Target, protein NATD1 from Daphnia: MNCSSHREFVMEELEVHHDHENSKFCIKLDDENEAVLVYEKKQGMIDMYHTEVPMGYTGRGIAGLLAKAAFDHAVEKEMKMKLSCTYLHNYLHNSLKDDTKEKYLKFVIQ

Starting minibinder, 74 residues: GLSKEEQIELDMKNFLRAFLKEKGLSLNNSFEEIYEKAKKSDEFMDFAPYFPSEEALKEKLREVKEKLKKEQNQ

A model of the two together, with the target as the first chain:
């Protein structure tokens, strides 16, 4: 829920929403701010090309929530993934345990 | 308000303080040890979209570490 009060940020309450109409995964952070992962969907392929966490919310792991949701979606739908976004490439190669990394790599192109 | 660069730097300082505490590290640990652990964290990788390369991101973390060290140890 958006809140104008001075309540502390709680990471555990964040939910990733998949906005199919606007081709994005998003997390509403407050009335003015949203973290996003944007993609373009083509014949059996999803090109994930932009990931952004608003300034003031960086450094808390929010982009990782977006990445996990997007990768899990692609795997579940058996879609090939193109990782045109530098963050997602680094996330896949540096942040994941080997078995999870191998699961996602089966679907990654380029 | 803060400039974009100032906000990113503030966020990274806050990240690094919390990260060092969580990992049982300090500003006296080598930068390479801190970086190798930080690049595996989701928290640090939030910053990646604001930098043109992994090397630029790494250099910024080095700068932030040195600034915090000056603020606390000297």
């Amino acid at each position: 829920m958006n809140c104008s009060s001075h309540r502390e940020f709680v990471m555990e309450e964040l939910e990733v929403h998949h906005d199919h109409e606007n081709s994005k995964f998003c997390i509403k952070l407050d009335d003015e701010n949203e973290a996003v992962l944007v993609y373009e969907k083509k014949q059996g392929m999803i090109d994930m090309y932009h990931t952004e966490v608003p300034m003031g919310y960086t450094g808390r792991g929010i982009a990782g929530l977006l990445a996990k949701a997007a990768f899990d979606h692609a795997v579940e739908k058996e879609m090939k993934m193109k990782l045109s976004c530098t963050y997602l490439h680094n996330y896949l190669h540096n942040s994941l345990k080997d078995d999870t990394k191998e699961k996602y790599l089966k679907f990654v192109i380029q | 308000g803060l400039s974009k660069e100032e906000q990113i730097e503030l966020d990274m300082k806050n990240f690094l303080r919390a990260f060092l505490k969580e990992k049982g590290l300090s500003l006296n640990n080598s930068f390479e040890e801190i970086y190798e652990k930080a690049k595996k964290s989701d928290e640090f990788m939030d910053f990646a979209p604001y930098f043109p390369s992994e090397e630029a991101l790494k250099e910024k973390l080095r700068e932030v570490k040195e600034k915090l060290k000056k603020e606390q140890n000297q």

The target site comprised a strand at Thr51 and Glu52, a glycine-rich loop from Val53 to Gly61, the helix beginning at Ile62, and a neighboring, mostly helical surface from Thr86 to Ser95. All structures and binding outcomes here were computed, not measured.

## Glu43Phe and Phe47Gly

Glu43Phe and Phe47Gly, in binder helix 3, were together computed to be unfavorable. Neither this mutant nor the starting design could be placed reliably on the target, so contacts offered no explanation. The starting design remained the parent sequence.

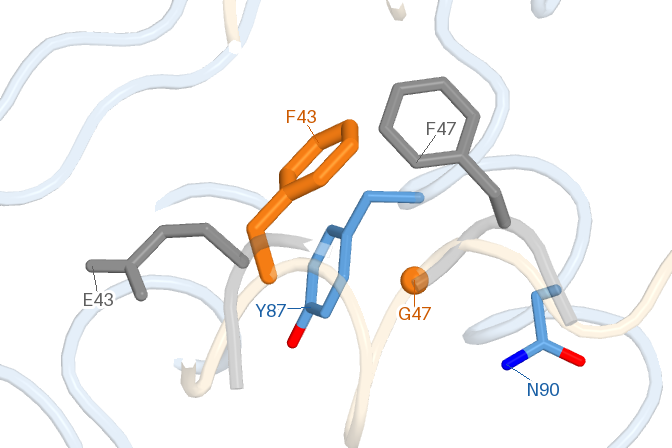
Glu43Phe and Phe47Gly near target Tyr87 and Asn90, with the old binder overlaid on the new pose (old side chains gray, new orange, target blue). These views use one predicted model apiece and draw its polar contacts as dashes; the text counts only contacts that most of the models share.

## Met45Phe

Met45Phe, also in helix 3, gave a better predicted binder and became the parent sequence. A defined pose emerged, with the ring against target Ala63, Gly64, Tyr87, Leu88 and Tyr91. At this stage, a rigid aromatic group probably helped seat the helix on that largely nonpolar patch.

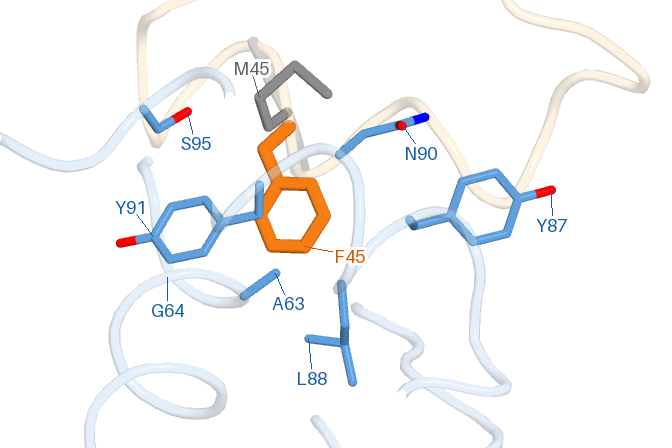
Met45Phe among target Ala63, Gly64, Tyr87, Leu88 and Tyr91.

## Ala48Phe

Ala48Phe made a poorer predicted binder. The helix 3 alanine had rested against target Tyr87, whereas the mutant had no reliable placement, suggesting too little room for a ring.

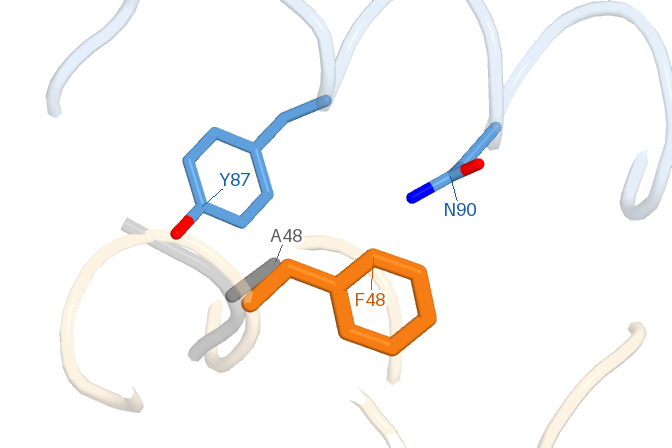
Ala48Phe beside target Tyr87 and Asn90.

## Asp46Ile

Asp46Ile was computed to be strongly unfavorable. From helix 3, the aspartate had hydrogen-bonded to the target backbone from Gly59 through Ala63. An isoleucine side chain cannot form such bonds, which probably explained why the pose became uncertain.

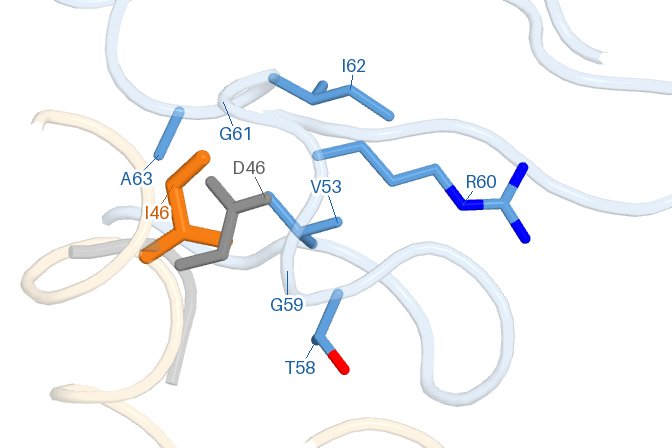
Asp46Ile overlaid on the earlier pose, with target Val53 and Thr58 through Ala63.

## Phe47Ser

The Phe47Ser mutant was a poorer predicted binder. Phenylalanine had covered target Thr58 and Gly59, while serine reached only Thr58. Binder Phe15 picked up Gly59, but binder Asp42 traded its bonds to target Lys68 and Tyr91 for one to Tyr87. A small polar group apparently supported the loop less well.

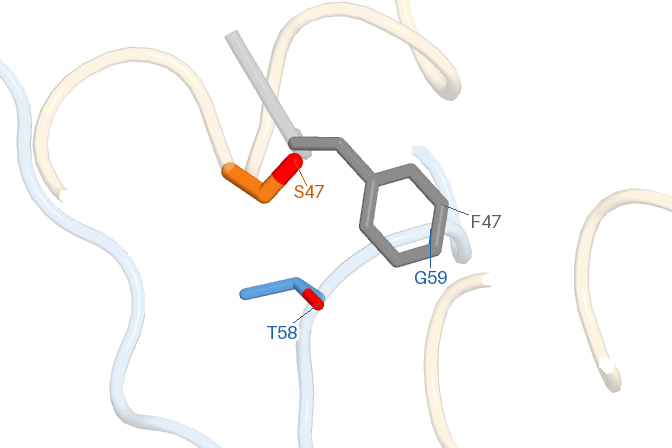
Phe47Ser beside target Thr58 and Gly59.

## Asp46Glu

Asp46Glu produced a far better predicted binder and was carried forward. Glutamate kept the hydrogen bonds to the target backbone from Gly59 through Ala63, while its packing shifted from Thr58 and Gly59 to Ala63 and Tyr87. Binder Asp42 gained contacts with target Tyr87 and Ser95, losing its bonds to Lys68 and Tyr91.

Backbone NH groups at the start of a helix make a natural site for a carboxylate. The extra methylene may have let the acid fill this site with the binder seated more comfortably.

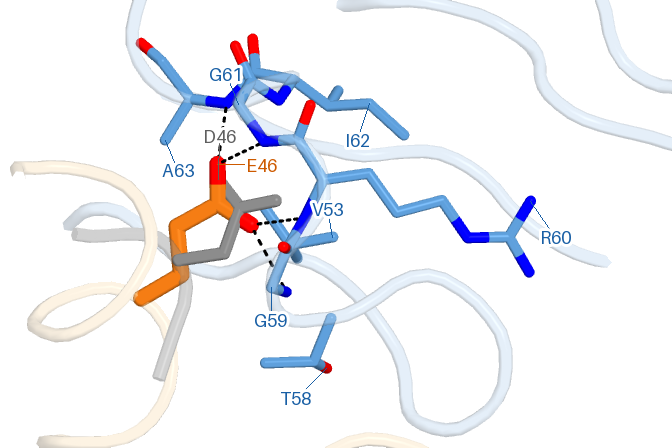
Asp46Glu with target Val53 and Thr58 through Ala63.

## Glu43Ala and Glu46Arg

Combining Glu43Ala with Glu46Arg was computed to be highly unfavorable. The binder changed pose: position 43 left target Gly59 through Gly61 for Glu52, and the arginine only grazed target Met55 and Thr58. A positive charge probably could not use the backbone site, though the two changes were not separated.

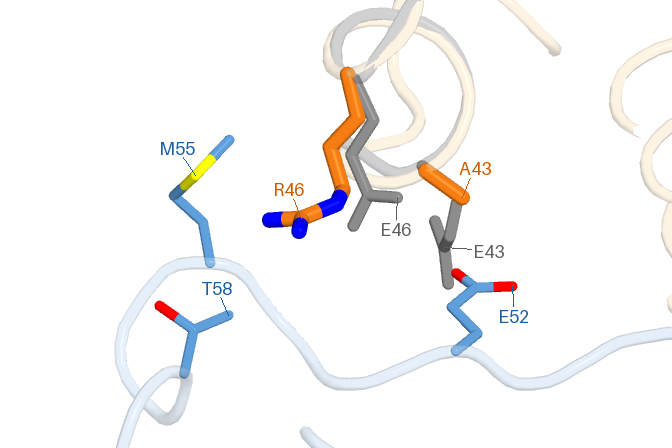
Glu46Arg and Glu43Ala near target Glu52, Met55 and Thr58, with the old binder overlaid on the new pose.

## Ala48Gly

Ala48Gly was computed to be about neutral and was not kept. A faint contact with target Thr86 disappeared, as did the hydrogen bond from binder Tyr50 to target Glu52. Neither seemed to contribute much.

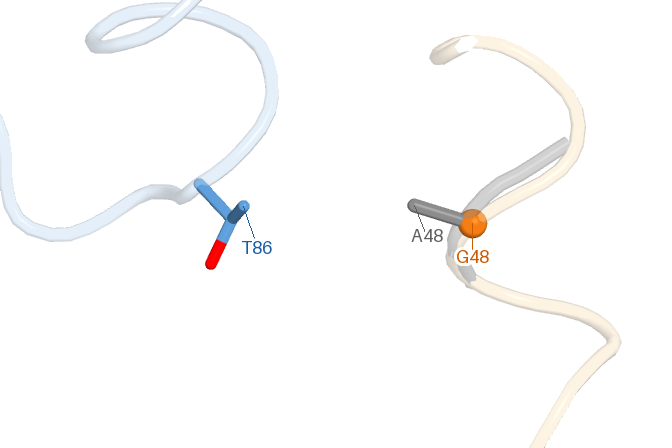
Ala48Gly beside target Thr86.

## Ala18Met and Lys65Tyr

Ala18Met in helix 1 and Lys65Tyr in helix 4 gave a comparable predicted binder, and the parent sequence stood. Neither position touched the target consistently before or after, which likely explained the indifference.

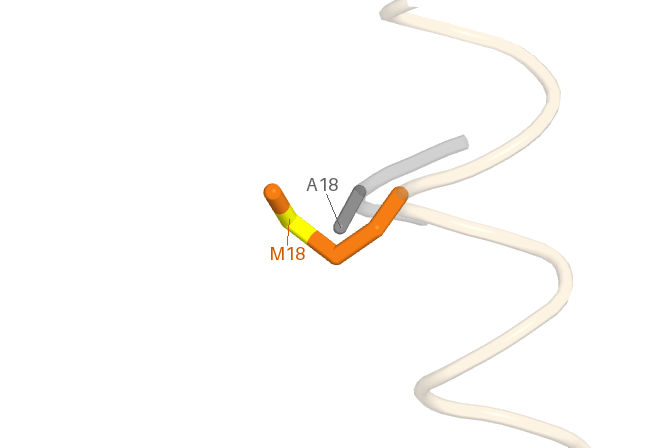
Ala18Met, with no target residue close enough to draw.

## Asp11Gln and Asp42Gln

With Asp11Gln in helix 1 and Asp42Gln in helix 3, the mutant was a far poorer predicted binder. Position 11 kept its hydrogen bond to the target backbone at Gly56 but lost that at Thr58. Position 42 retained target Tyr87, Tyr91 and Ser95 and added Gly61. Both changes removed a charge and lengthened a side chain, and either could have been responsible.

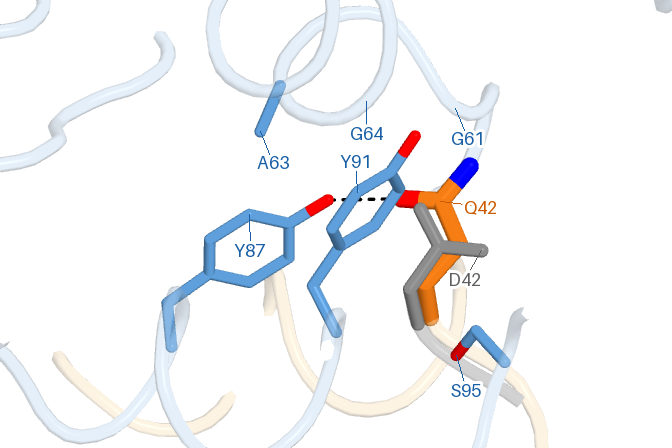
Asp42Gln among target Gly61, Tyr87, Tyr91 and Ser95.

## Glu46His

Glu46His was computed to be very unfavorable, and no dependable pose remained. A bulky, mostly neutral imidazole presumably could not replace the carboxylate against the target backbone from Gly59 through Ala63.

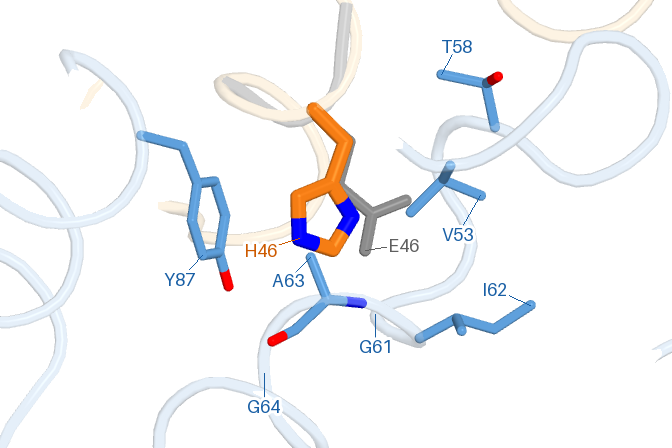
Glu46His overlaid on the earlier pose, near target Val53, Gly61, Ala63 and Tyr87.

## Asp11Asn and Phe47Tyr

Asp11Asn with Phe47Tyr yielded a much poorer predicted binder. The original residues had held the target loop, aspartate at Gly56 and Thr58 and phenylalanine at Thr58 and Gly59, but the mutant's placement was uncertain. The lost charge, the added hydroxyl or both may have disturbed that fit.

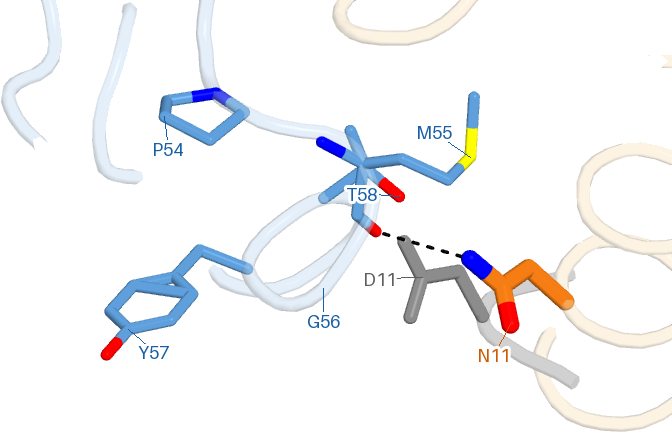
Asp11Asn beside target Pro54 through Thr58.

## Asp42Asn and Glu46Ile

The pair Asp42Asn and Glu46Ile was computed to be strongly unfavorable. It removed the acids that had bonded to target Tyr87 and the Gly59 to Ala63 backbone, leaving no settled pose. The earlier isoleucine result suggested that the change at 46 could have sufficed.

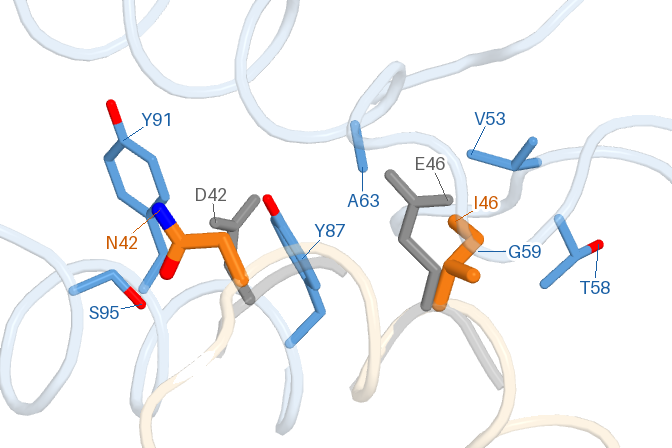
Glu46Ile and Asp42Asn overlaid on the earlier pose, near target Gly59, Ala63, Tyr87 and Tyr91.

## Asp11Glu

Asp11Glu made a far poorer predicted binder. Glutamate preserved the charge and the hydrogen bonds to the target backbone at Gly56 and Thr58, exchanging packing on Thr58 for another hydrogen bond to it. Binder Asp42 also lost its packing against target Ser95. These modest shifts did not explain so large a drop, though side-chain length seemed to matter.

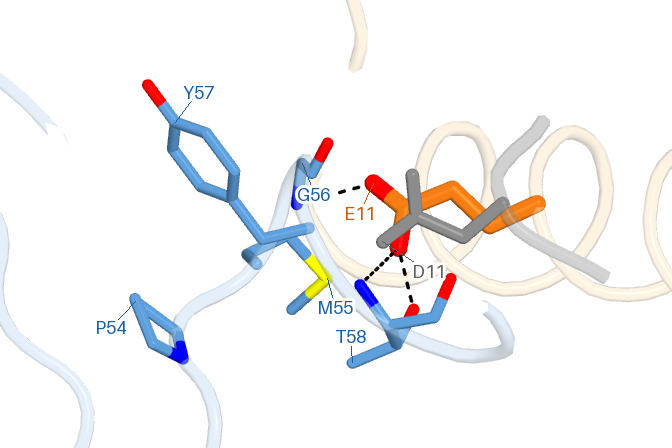
Asp11Glu beside target Pro54 through Thr58.

## Glu43Tyr and Phe45Met

Glu43Tyr and Phe45Met were together computed to be favorable, and both entered the parent sequence. Tyrosine lay along target Gly59, Arg60 and Gly61, as glutamate had. Binder Phe45 by then contacted only target Asn90, as did the restored methionine, and binder Lys40 gained contact with target Asn94.

A flat ring may have covered the glycine-rich loop better, while the ring at 45 may have become dispensable once binder Glu46 was present. Neither change was tested alone.

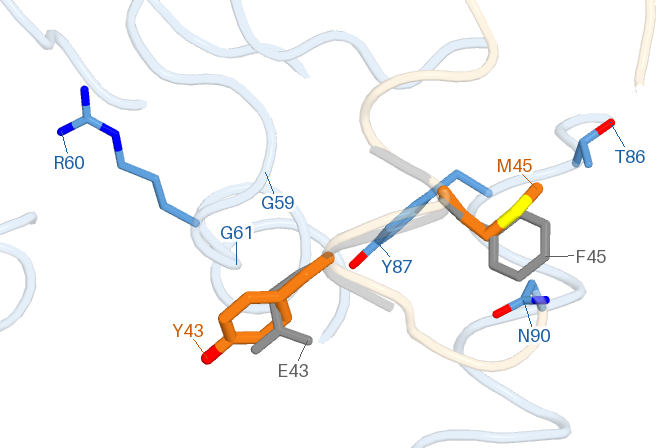
Glu43Tyr and Phe45Met with target Gly59 through Gly61, Thr86, Tyr87 and Asn90.

## Asp42Gly

The Asp42Gly mutant was a much poorer predicted binder. Aspartate had hydrogen-bonded to target Tyr87 and Ser95 and leaned on Tyr91, whereas glycine made no lasting contact. Binder Ile8 also lost target Met55. The missing side chain was the likely cause, perhaps compounded by glycine loosening the helix.

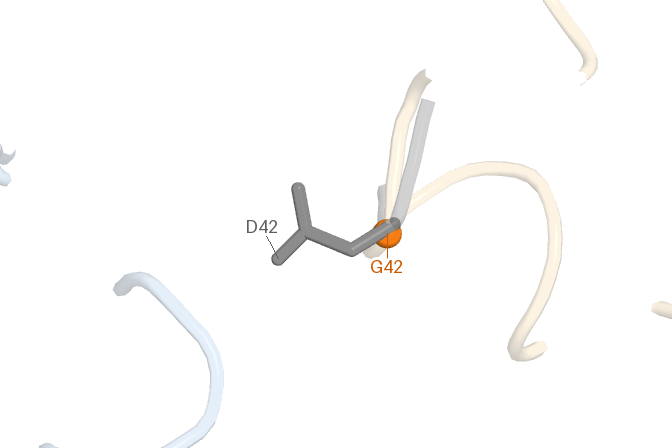
Asp42Gly, with the old binder overlaid on the new pose and no target residue near enough to draw.

## Asp11Met and Tyr43Glu

Asp11Met with Tyr43Glu was computed to be highly unfavorable, and the pose became unreliable. Methionine could not reproduce the aspartate's hydrogen bonds to target Gly56 and Thr58, and the reversion removed the ring from target Gly59 through Gly61. Both losses may have contributed.

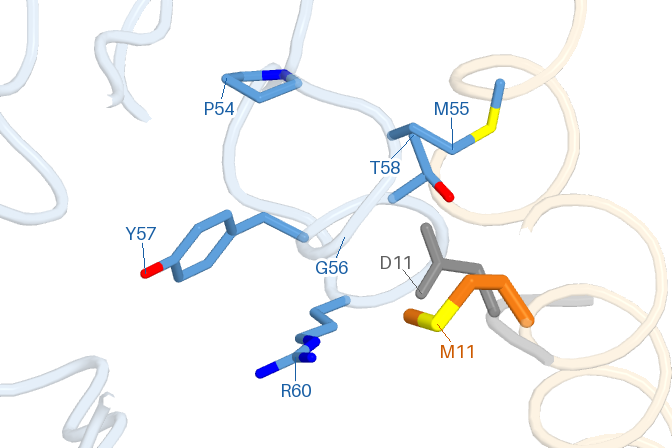
Asp11Met near target Pro54 through Thr58 and Arg60.

## Phe47Gln and Tyr50Ile

Phe47Gln and Tyr50Ile, both in helix 3, gave a far poorer predicted binder. Phenylalanine had covered target Thr58 and Gly59, and tyrosine had hydrogen-bonded to target Glu52 and the backbone of Val53 and Met55. The binder adopted another pose in which neither replacement held the target, suggesting that one or both rings helped set its orientation.

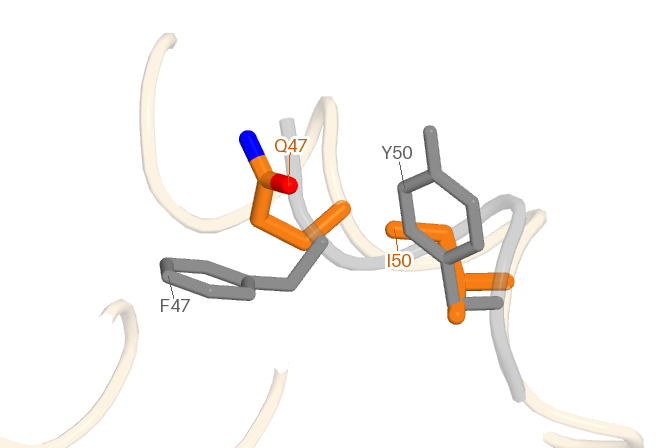
Tyr50Ile and Phe47Gln, with the old binder overlaid on the new pose and no target residue within drawing range.

## The final design and the target's preferences

The best design was the Glu43Tyr and Phe45Met mutant: GLSKEEQIELDMKNFLRAFLKEKGLSLNNSFEEIYEKAKKSDYFMEFAPYFPSEEALKEKLREVKEKLKKEQNQ

It was a far better predicted binder than the start, with a confidently modelled interface. Because position 45 had returned to methionine, it differed only by Glu43Tyr and Asp46Glu.

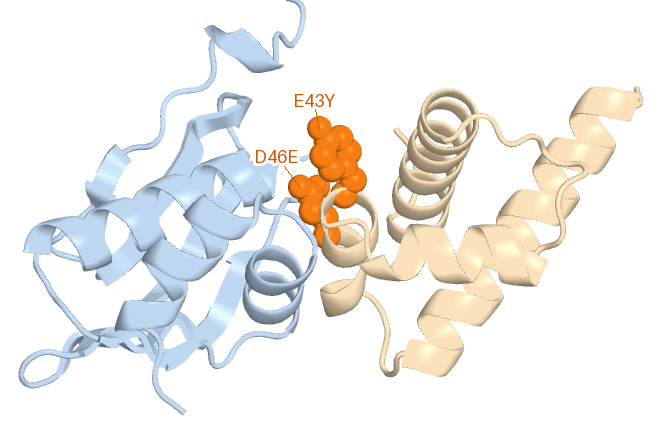
The final complex, with the target pale blue, the binder pale orange and side chains that differ from the start as orange spheres.

The predictions favored three acids on the binder. Position 46 needed a carboxylate, preferably glutamate, against the target backbone from Gly59 through Ala63. Position 11 favored aspartate against target Gly56 and Thr58, where even glutamate fared badly. Aspartate at 42 engaged target Tyr87, Tyr91 and Ser95.

Around these, the predictions favored binder aromatics along the target loop: Phe47, and also Tyr43 and Tyr50, although the tyrosines were judged only in paired changes. Position 45 accepted phenylalanine or methionine depending on its neighbors, and position 48 was best kept small. The changes to avoid on this computed evidence were removing or reversing the charge at 46, lengthening the side chain at 11, stripping it from 42, losing the ring at 47 and adding a ring at 48.